User: The target is the bacterial divalent-cation tolerance protein CutA: MSPTASTQEVVTLLTAAPGMEEAKRIARSLVSERLAACANVIPGVLSVYWWEGQVQEEQEAMLVIKTTAAQVNALETRLVELHPYDVPELLSIPVTGGHPPYIAWVSSEVGG
The starting binder is this nanobody: DVQLVESGGGLVQPGGSLRLSCAASGRIFIDYAMGWFRQAPGKAREFVVAIKRNGITEDAVSLEGRFTISRDNAKNTVYLQINSLRPEDTAVYYCASGSPYNRGPVWTESNYKYWGQGTLVTVSS

Modelled complex:
Amino acid sequence: MSPTASTQEVVTLLTAAPGMEEAKRIARSLVSERLAACANVIPGVLSVYWWEGQVQEEQEAMLVIKTTAAQVNALETRLVELHPYDVPELLSIPVTGGHPPYIAWVSSEVGG
Amino acid sequence: DVQLVESGGGLVQPGGSLRLSCAASGRIFIDYAMGWFRQAPGKAREFVVAIKRNGITEDAVSLEGRFTISRDNAKNTVYLQINSLRPEDTAVYYCASGSPYNRGPVWTESNYKYWGQGTLVTVSS
């Protein structure tokens, strides 16, 4: 159930950026604008994928972004605006459970 | 296939302005990121500015807003407005087009599949 009956459900988003500088910039913007409670930035990601008939290998940085179902659409829109790729990776994963105080914290930090 | 034809290059005075055009033909234009690159004599080709399919632009930080890209989807044309021209802006300017599924930074040359022939801009001193 992608749109949930509860506006408090946590959603994790995944995106890859070309490097740490862009990943940090995106993370700071999303958190400071209260669209995300947290964004983990993971360096050293090797991305392997098909493009134009060839297997490509690129070094990227991954962002793991925590927000709520209520905010996810606004976050996705903003992320596409901030992202330097024409077609960025952007995957939304509902969180089915977690440590209750952490879940509550995420809900308390997003929104405006 | 997409064909790109640049026009509007020429000799300009320092401090002047120039508008380059890039006419695209062939496939659906609005599904492609478009970019401008330039190559000064004896230097590597460098990124200038790009416009993504969603209309958001990215520009080279060192150019600090002197270069503006725009797109006219009805005319299948991309423009480069160059303001406050300096002698170091003398270069061949290239229009480039991505592909429908371009997954990579718009400032990277290898992410652009189609290239125009270039148009020379000379800024006299």
How does it sit?

Model: Numbering each chain sequentially, CDR1 and CDR2 gather around the target's Asp86, which touches binder Ala33 and Lys52 and forms a salt bridge with Arg53. In CDR3, Asn102 and Val106 make backbone hydrogen bonds to the same target loop. Binder Arg103 pairs with target Glu60 and Glu89, Trp107 rests on target Glu22 and Pro84, and Lys113 lies against target Glu52. All structures and binding effects here are model predictions, not experimental findings.

User: The first step is S99M, in CDR3. What happens?

Model: It is predicted to be tolerated, with no real gain. Ser99 only grazes the target's Trp51 and Glu52. The longer methionine settles against Trp51, but that nonpolar contact apparently adds little. The starting design remains the current lead.

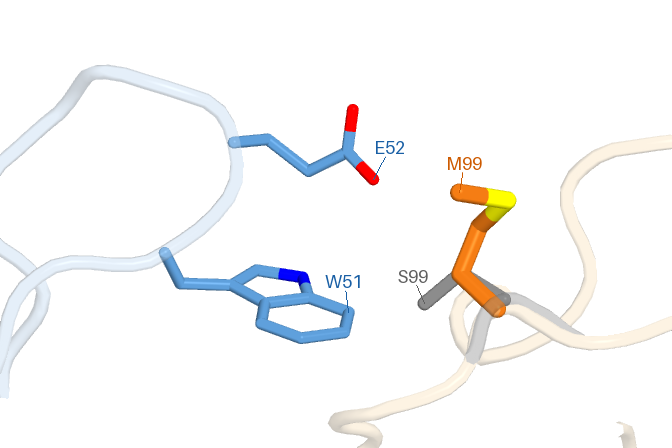
S99M beside target Trp51 and Glu52, with the old side chain gray, the new one orange and target residues blue. These views use one predicted model apiece and draw its polar contacts as dashes; only those that persist from model to model count as bonds in the text.

User: What about E58D, in the binder's CDR2?

Model: Predicted affinity holds steady, and the edit is set aside. The glutamate brushes target Leu82, His83 and Pro84, the shorter aspartate only Pro84, while binder Tyr101 picks up target Trp51. The charge is unchanged, and neither acid has a firm partner.

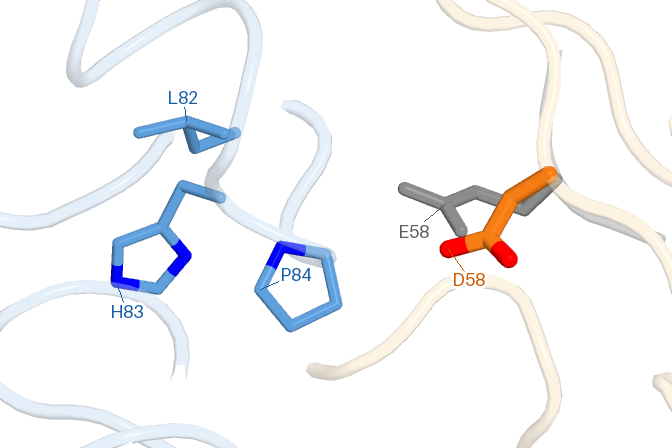
E58D near target Leu82, His83 and Pro84.

User: And R53L together with N102D?

Model: The pair is predicted to destabilize the complex and is dropped. Arg53 in CDR2 and Asn102 in CDR3 both contact target Asp86 in the current lead, but the variant has no reliable pose. Removing a salt bridge and placing an acid near Asp86 could each hurt, and their effects cannot be separated.

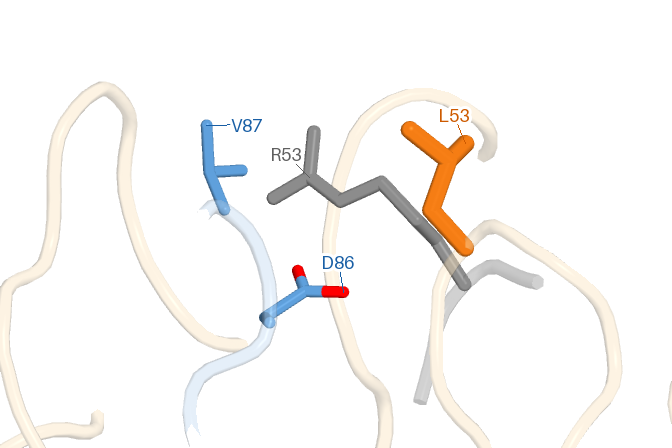
R53L with target Asp86 and Val87.

User: What does R103E do in CDR3?

Model: Predicted affinity falls sharply, so arginine stays. It lies against target Tyr49 and bridges to Glu60 and Glu89. The variant cannot be placed with confidence, but a glutamate facing those two acids would presumably turn attraction into repulsion.

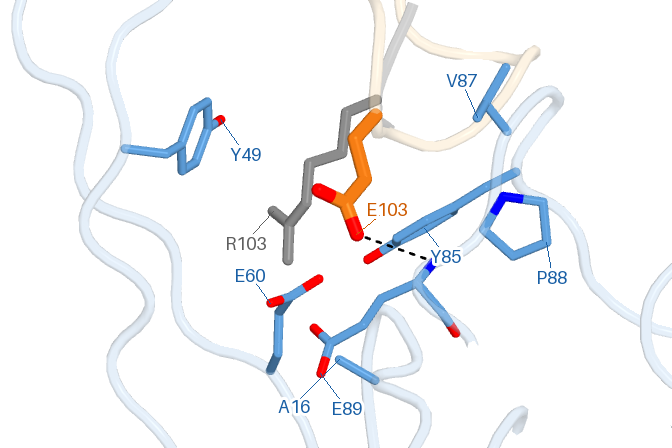
R103E among target Tyr49, Glu60 and Glu89.

User: How about N111D, further along CDR3?

Model: It is predicted to be severely damaging and is not kept. Asn111 makes only glancing contact with target Trp51, and no dependable pose emerges for the variant, so contacts do not explain the loss. Extra negative charge near an acidic surface is one possibility.

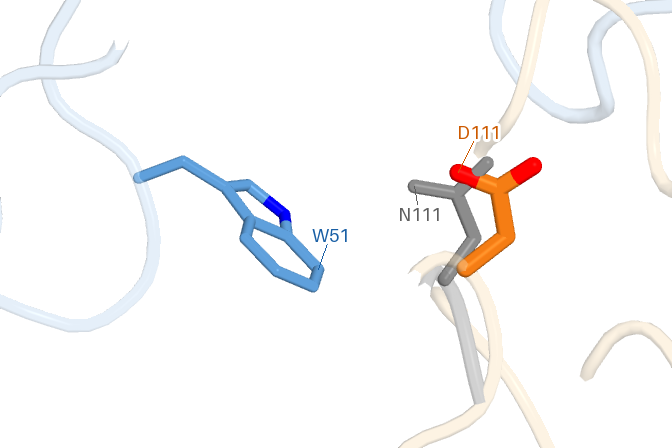
N111D beside target Trp51, with the variant laid onto the earlier design's pose.

User: What happens with E58R on the binder?

Model: This edit is predicted to stabilize the complex. Where glutamate merely skimmed the target, arginine rests on Pro84 and forms a salt bridge with Glu22 in a target helix, though it also approaches the like-charged Arg25. Binder Ala33 gains a backbone hydrogen bond to target Asp86, while Lys52 stops packing there. Better charge matching is the likely benefit, and this becomes the current lead.

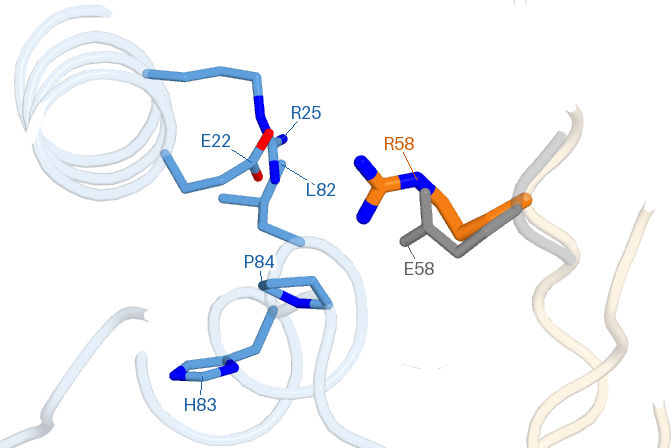
E58R with target Glu22, Arg25 and Pro84.

User: What about Y32H in CDR1 with I56P in CDR2?

Model: Predicted affinity falls, and neither is kept. Histidine grazes target Asp86 as tyrosine does, and proline meets target Glu81 as isoleucine does. Binder Lys52 regains its packing on Asp86, but Ala33 loses its hydrogen bond. Proline may constrain the loop unfavorably, though either edit could be responsible.

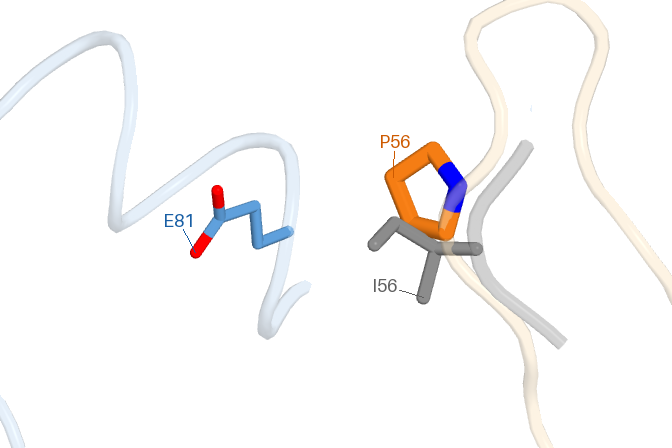
I56P against target Glu81.

User: How does N102K fare in CDR3?

Model: Predicted affinity rises, making this the current lead. Asn102 by now rests on target Trp51. Lysine keeps that contact and adds a salt bridge to the target's Glu58, plausibly because it combines a long hydrocarbon stem with a charged tip. Its neighbors engage too: Tyr101 meets target Val87, Val106 meets Asp86, and Arg103 gains a backbone hydrogen bond to Tyr49.

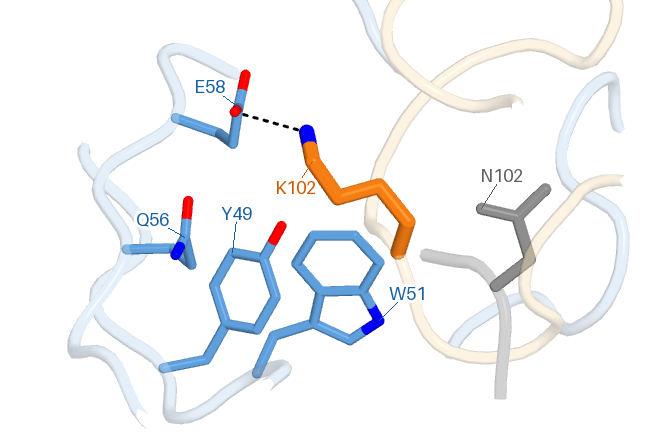
N102K with target Tyr49, Trp51 and Glu58.

User: And R103L?

Model: The edit is predicted to be damaging and is discarded. Leucine keeps the backbone bond to target Tyr49 and nestles against Tyr49, Glu58 and Tyr85, while binder Pro100 gains a backbone bond to target Trp51. But the salt bridges to Glu60 and Glu89 vanish, and nonpolar packing seems unable to replace them.

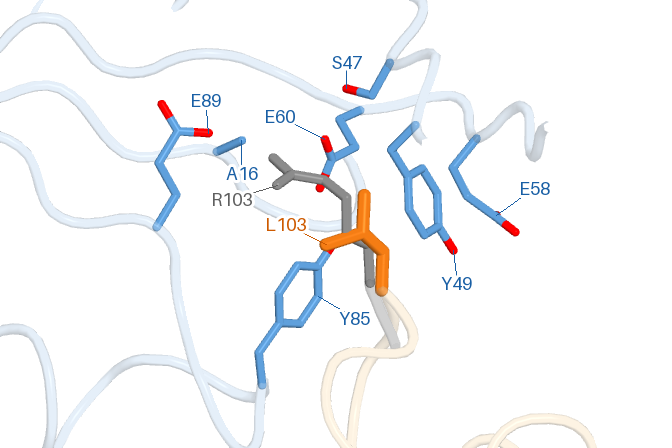
R103L among target Tyr49, Glu58, Glu60, Tyr85 and Glu89.

User: What if K102N is combined with K113H, both in CDR3?

Model: Together they are predicted to destabilize the complex, so both lysines stay. Asn102 makes a backbone bond to target Val87 but gives up Trp51 and the Glu58 salt bridge. His113 hydrogen-bonds to target Glu52, where lysine forms a salt bridge. Binder Tyr101 and Arg103 each lose a contact too. Shedding two charge pairs probably costs, though the share of each is unknown.

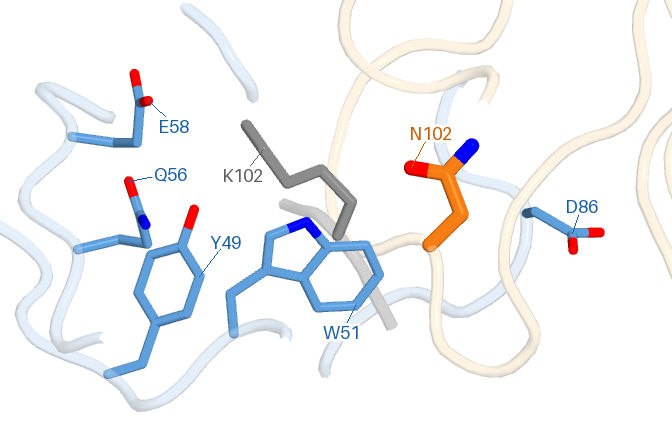
K102N near target Trp51, Glu58 and Asp86.

User: What does R103W do?

Model: Predicted affinity falls steeply, and the edit is rejected. Tryptophan retains only the packing on target Tyr49, losing the backbone bond and both salt bridges, and binder Tyr101 comes off target Val87. A bulky neutral ring appears ill suited to this acidic site.

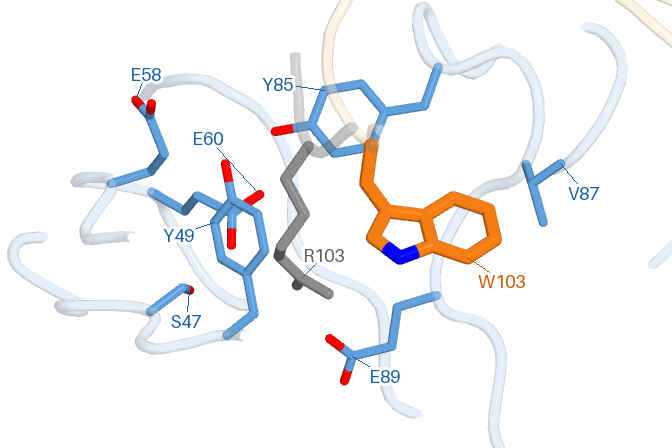
R103W with target Tyr49, Glu60 and Glu89.

User: How about R58Q on the binder?

Model: It is predicted to be tolerated, leaving the current lead in place. Glutamine loses the salt bridge to target Glu22, escapes Arg25 and only brushes His83 and Pro84. Binder Pro100 gains a backbone bond to target Trp51. Arginine's attraction and repulsion may roughly cancel, suggesting that its earlier benefit comes largely from removing the acid.

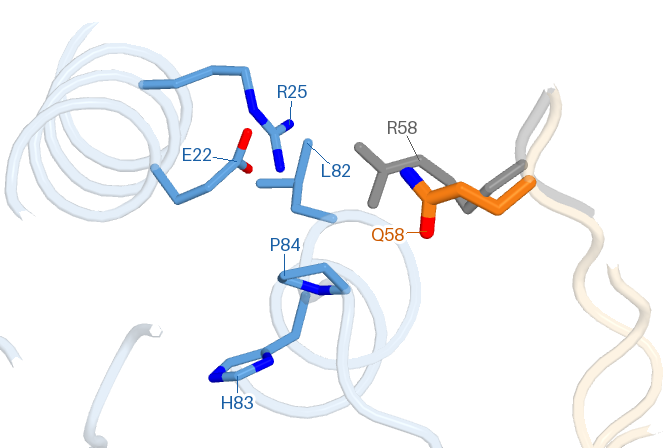
R58Q near target Glu22, Arg25, His83 and Pro84.

User: And K113W?

Model: This edit is predicted to be damaging, so Lys113 remains. Tryptophan lies against target Trp51 and Glu52 but cannot keep the salt bridge to Glu52. Binder Arg58 trades its Glu22 bridge for hydrogen bonds to the target backbone, and Lys102 gains one to target Tyr49. The new contacts apparently fail to offset the lost charge pairing.

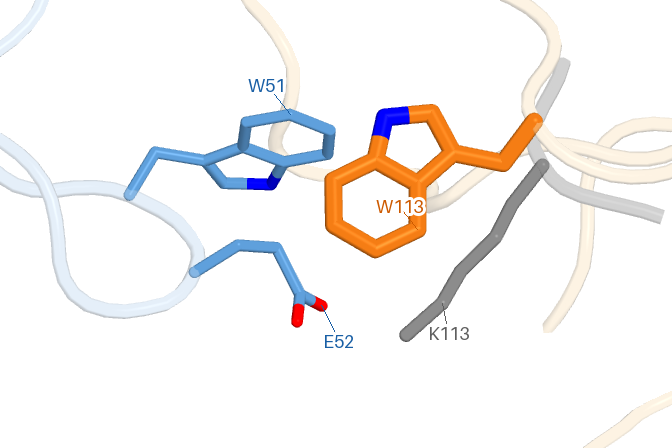
K113W against target Trp51 and Glu52.

User: What about Y101R with R103Y?

Model: The pair is predicted to destabilize the complex greatly and is abandoned. Position 101 leaves target Val87, its arginine scarcely reaching Tyr49 and Trp51. Tyr103 sits against target Tyr49 and Tyr85 with no salt bridges. Net charge is unchanged, so its placement seems to matter, although lost Tyr101 packing may also contribute.

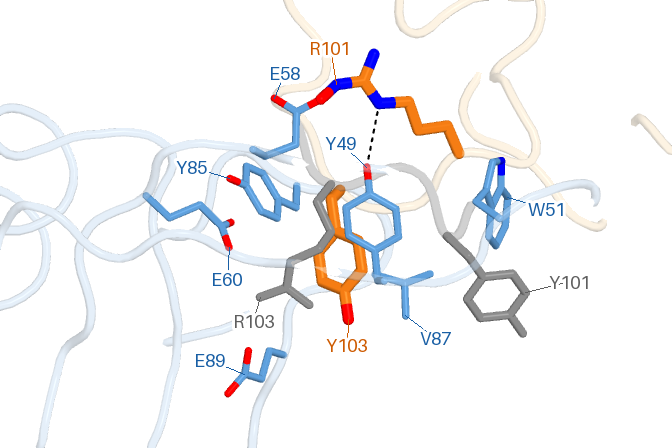
Y101R and R103Y with target Tyr49, Trp51, Glu60, Val87 and Glu89.

User: What happens with Y32I?

Model: Predicted affinity is essentially unchanged, and the edit is not adopted. Both side chains only skim target Asp86, so the ring seems dispensable. Elsewhere, binder Pro100 gains a backbone bond to target Trp51, and Lys113 loses its packing on target Glu52.

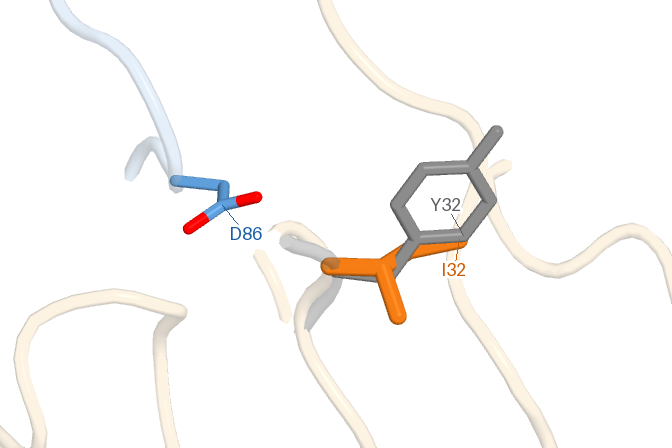
Y32I near target Asp86.

User: How do P100S and W107Y fare together in CDR3?

Model: They are predicted to be advantageous, and both enter the current lead. Pro100 only grazes target Asp86 and Val87, whereas Ser100 makes a backbone hydrogen bond to Trp51. Tyr107 keeps tryptophan's packing on target Glu22 and Pro84 and adds a hydrogen bond to Glu22, a natural role for its hydroxyl. Binder Ser99 also bonds to target Glu52. These polar contacts may explain the gain, but neither edit can be credited alone.

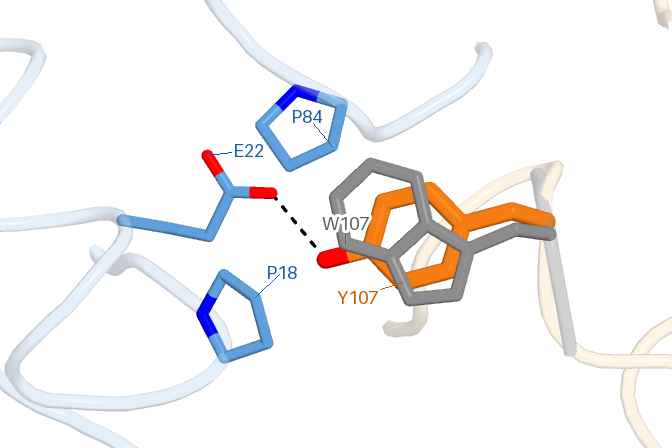
W107Y with target Pro18, Glu22 and Pro84.

User: What about I28T in CDR1 with G104E in CDR3?

Model: The pair is predicted to be tolerated but is not carried forward. Position 28 has no lasting target contact either way. Gly104 brushes target Pro84 through Asp86, while glutamate comes close to the target's like-charged Glu58. Binder Lys102 loses its bridge to that residue and Ser99 its hydrogen bonds, while Arg103 gains packing on target Tyr85. The contacts do not explain why this costs so little.

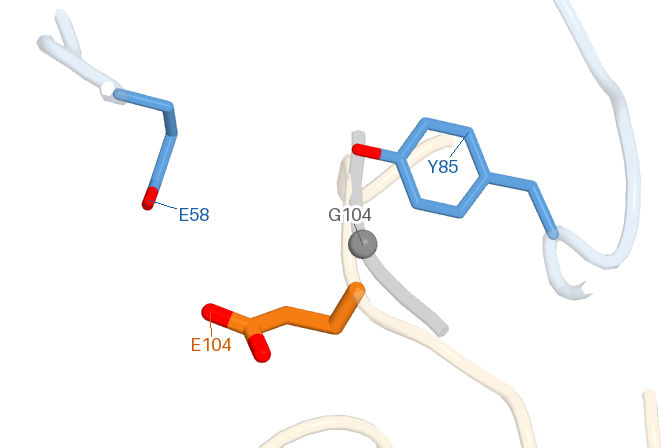
G104E near target Glu58 and Tyr85.

User: And I28T with F29L?

Model: Predicted affinity stays level, so the current lead stands. Neither CDR1 position holds a steady contact with the target, before or after, which probably explains the indifference. Hydrogen bonds from binder Ala33 and Ser99 disappear without evident cost.

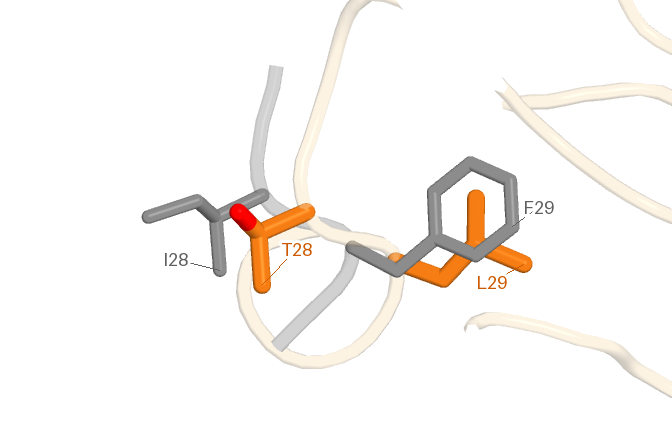
I28T and F29L, with no target residue close enough to be drawn.

User: Which design is best overall?

Model: The one carrying E58R, P100S, N102K and W107Y. Its predicted affinity is far above the starting design's, and its interface is modelled with confidence.
Its sequence is: DVQLVESGGGLVQPGGSLRLSCAASGRIFIDYAMGWFRQAPGKAREFVVAIKRNGITRDAVSLEGRFTISRDNAKNTVYLQINSLRPEDTAVYYCASGSSYKRGPVYTESNYKYWGQGTLVTVSS

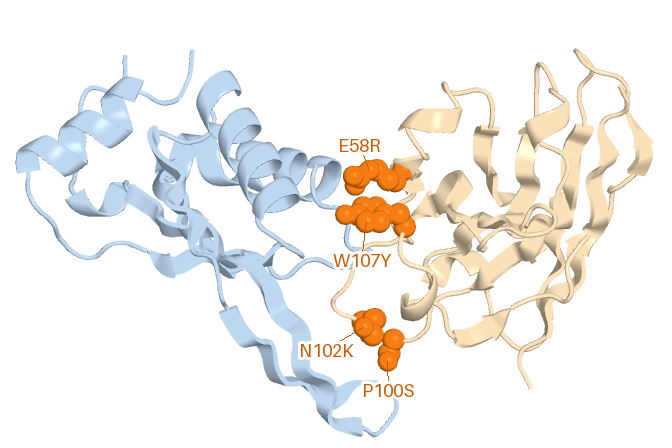
The whole final complex, with the target pale blue, the binder pale orange and side chains that differ from the start as orange spheres.

User: So what does this target want from a binder?

Model: The predictions favor positive charges placed against its acids. Binder Arg103, facing target Glu60 and Glu89, is the clearest case, since every variant replacing it loses predicted affinity. Lysine is favored at 102, lying on target Trp51 and reaching Glu58, and at 113, opposite target Glu52.

The target loop from His83 to Val87 is held by binder Ala33, Lys52, Arg53, Tyr101, Pro105 and Val106, though none of these is tested alone. Arginine or glutamine suits binder position 58, and Ser100 with Tyr107 is favored as a pair that adds hydrogen bonds. Positions 28, 29 and 32 appear permissive.

The predictions argue against acids at binder positions 58, 103 and 111, although one is tolerated at 104, and against combining His32 with Pro56. Above all, they disfavor trading the salt bridges at 103 and 113 for hydrophobic bulk.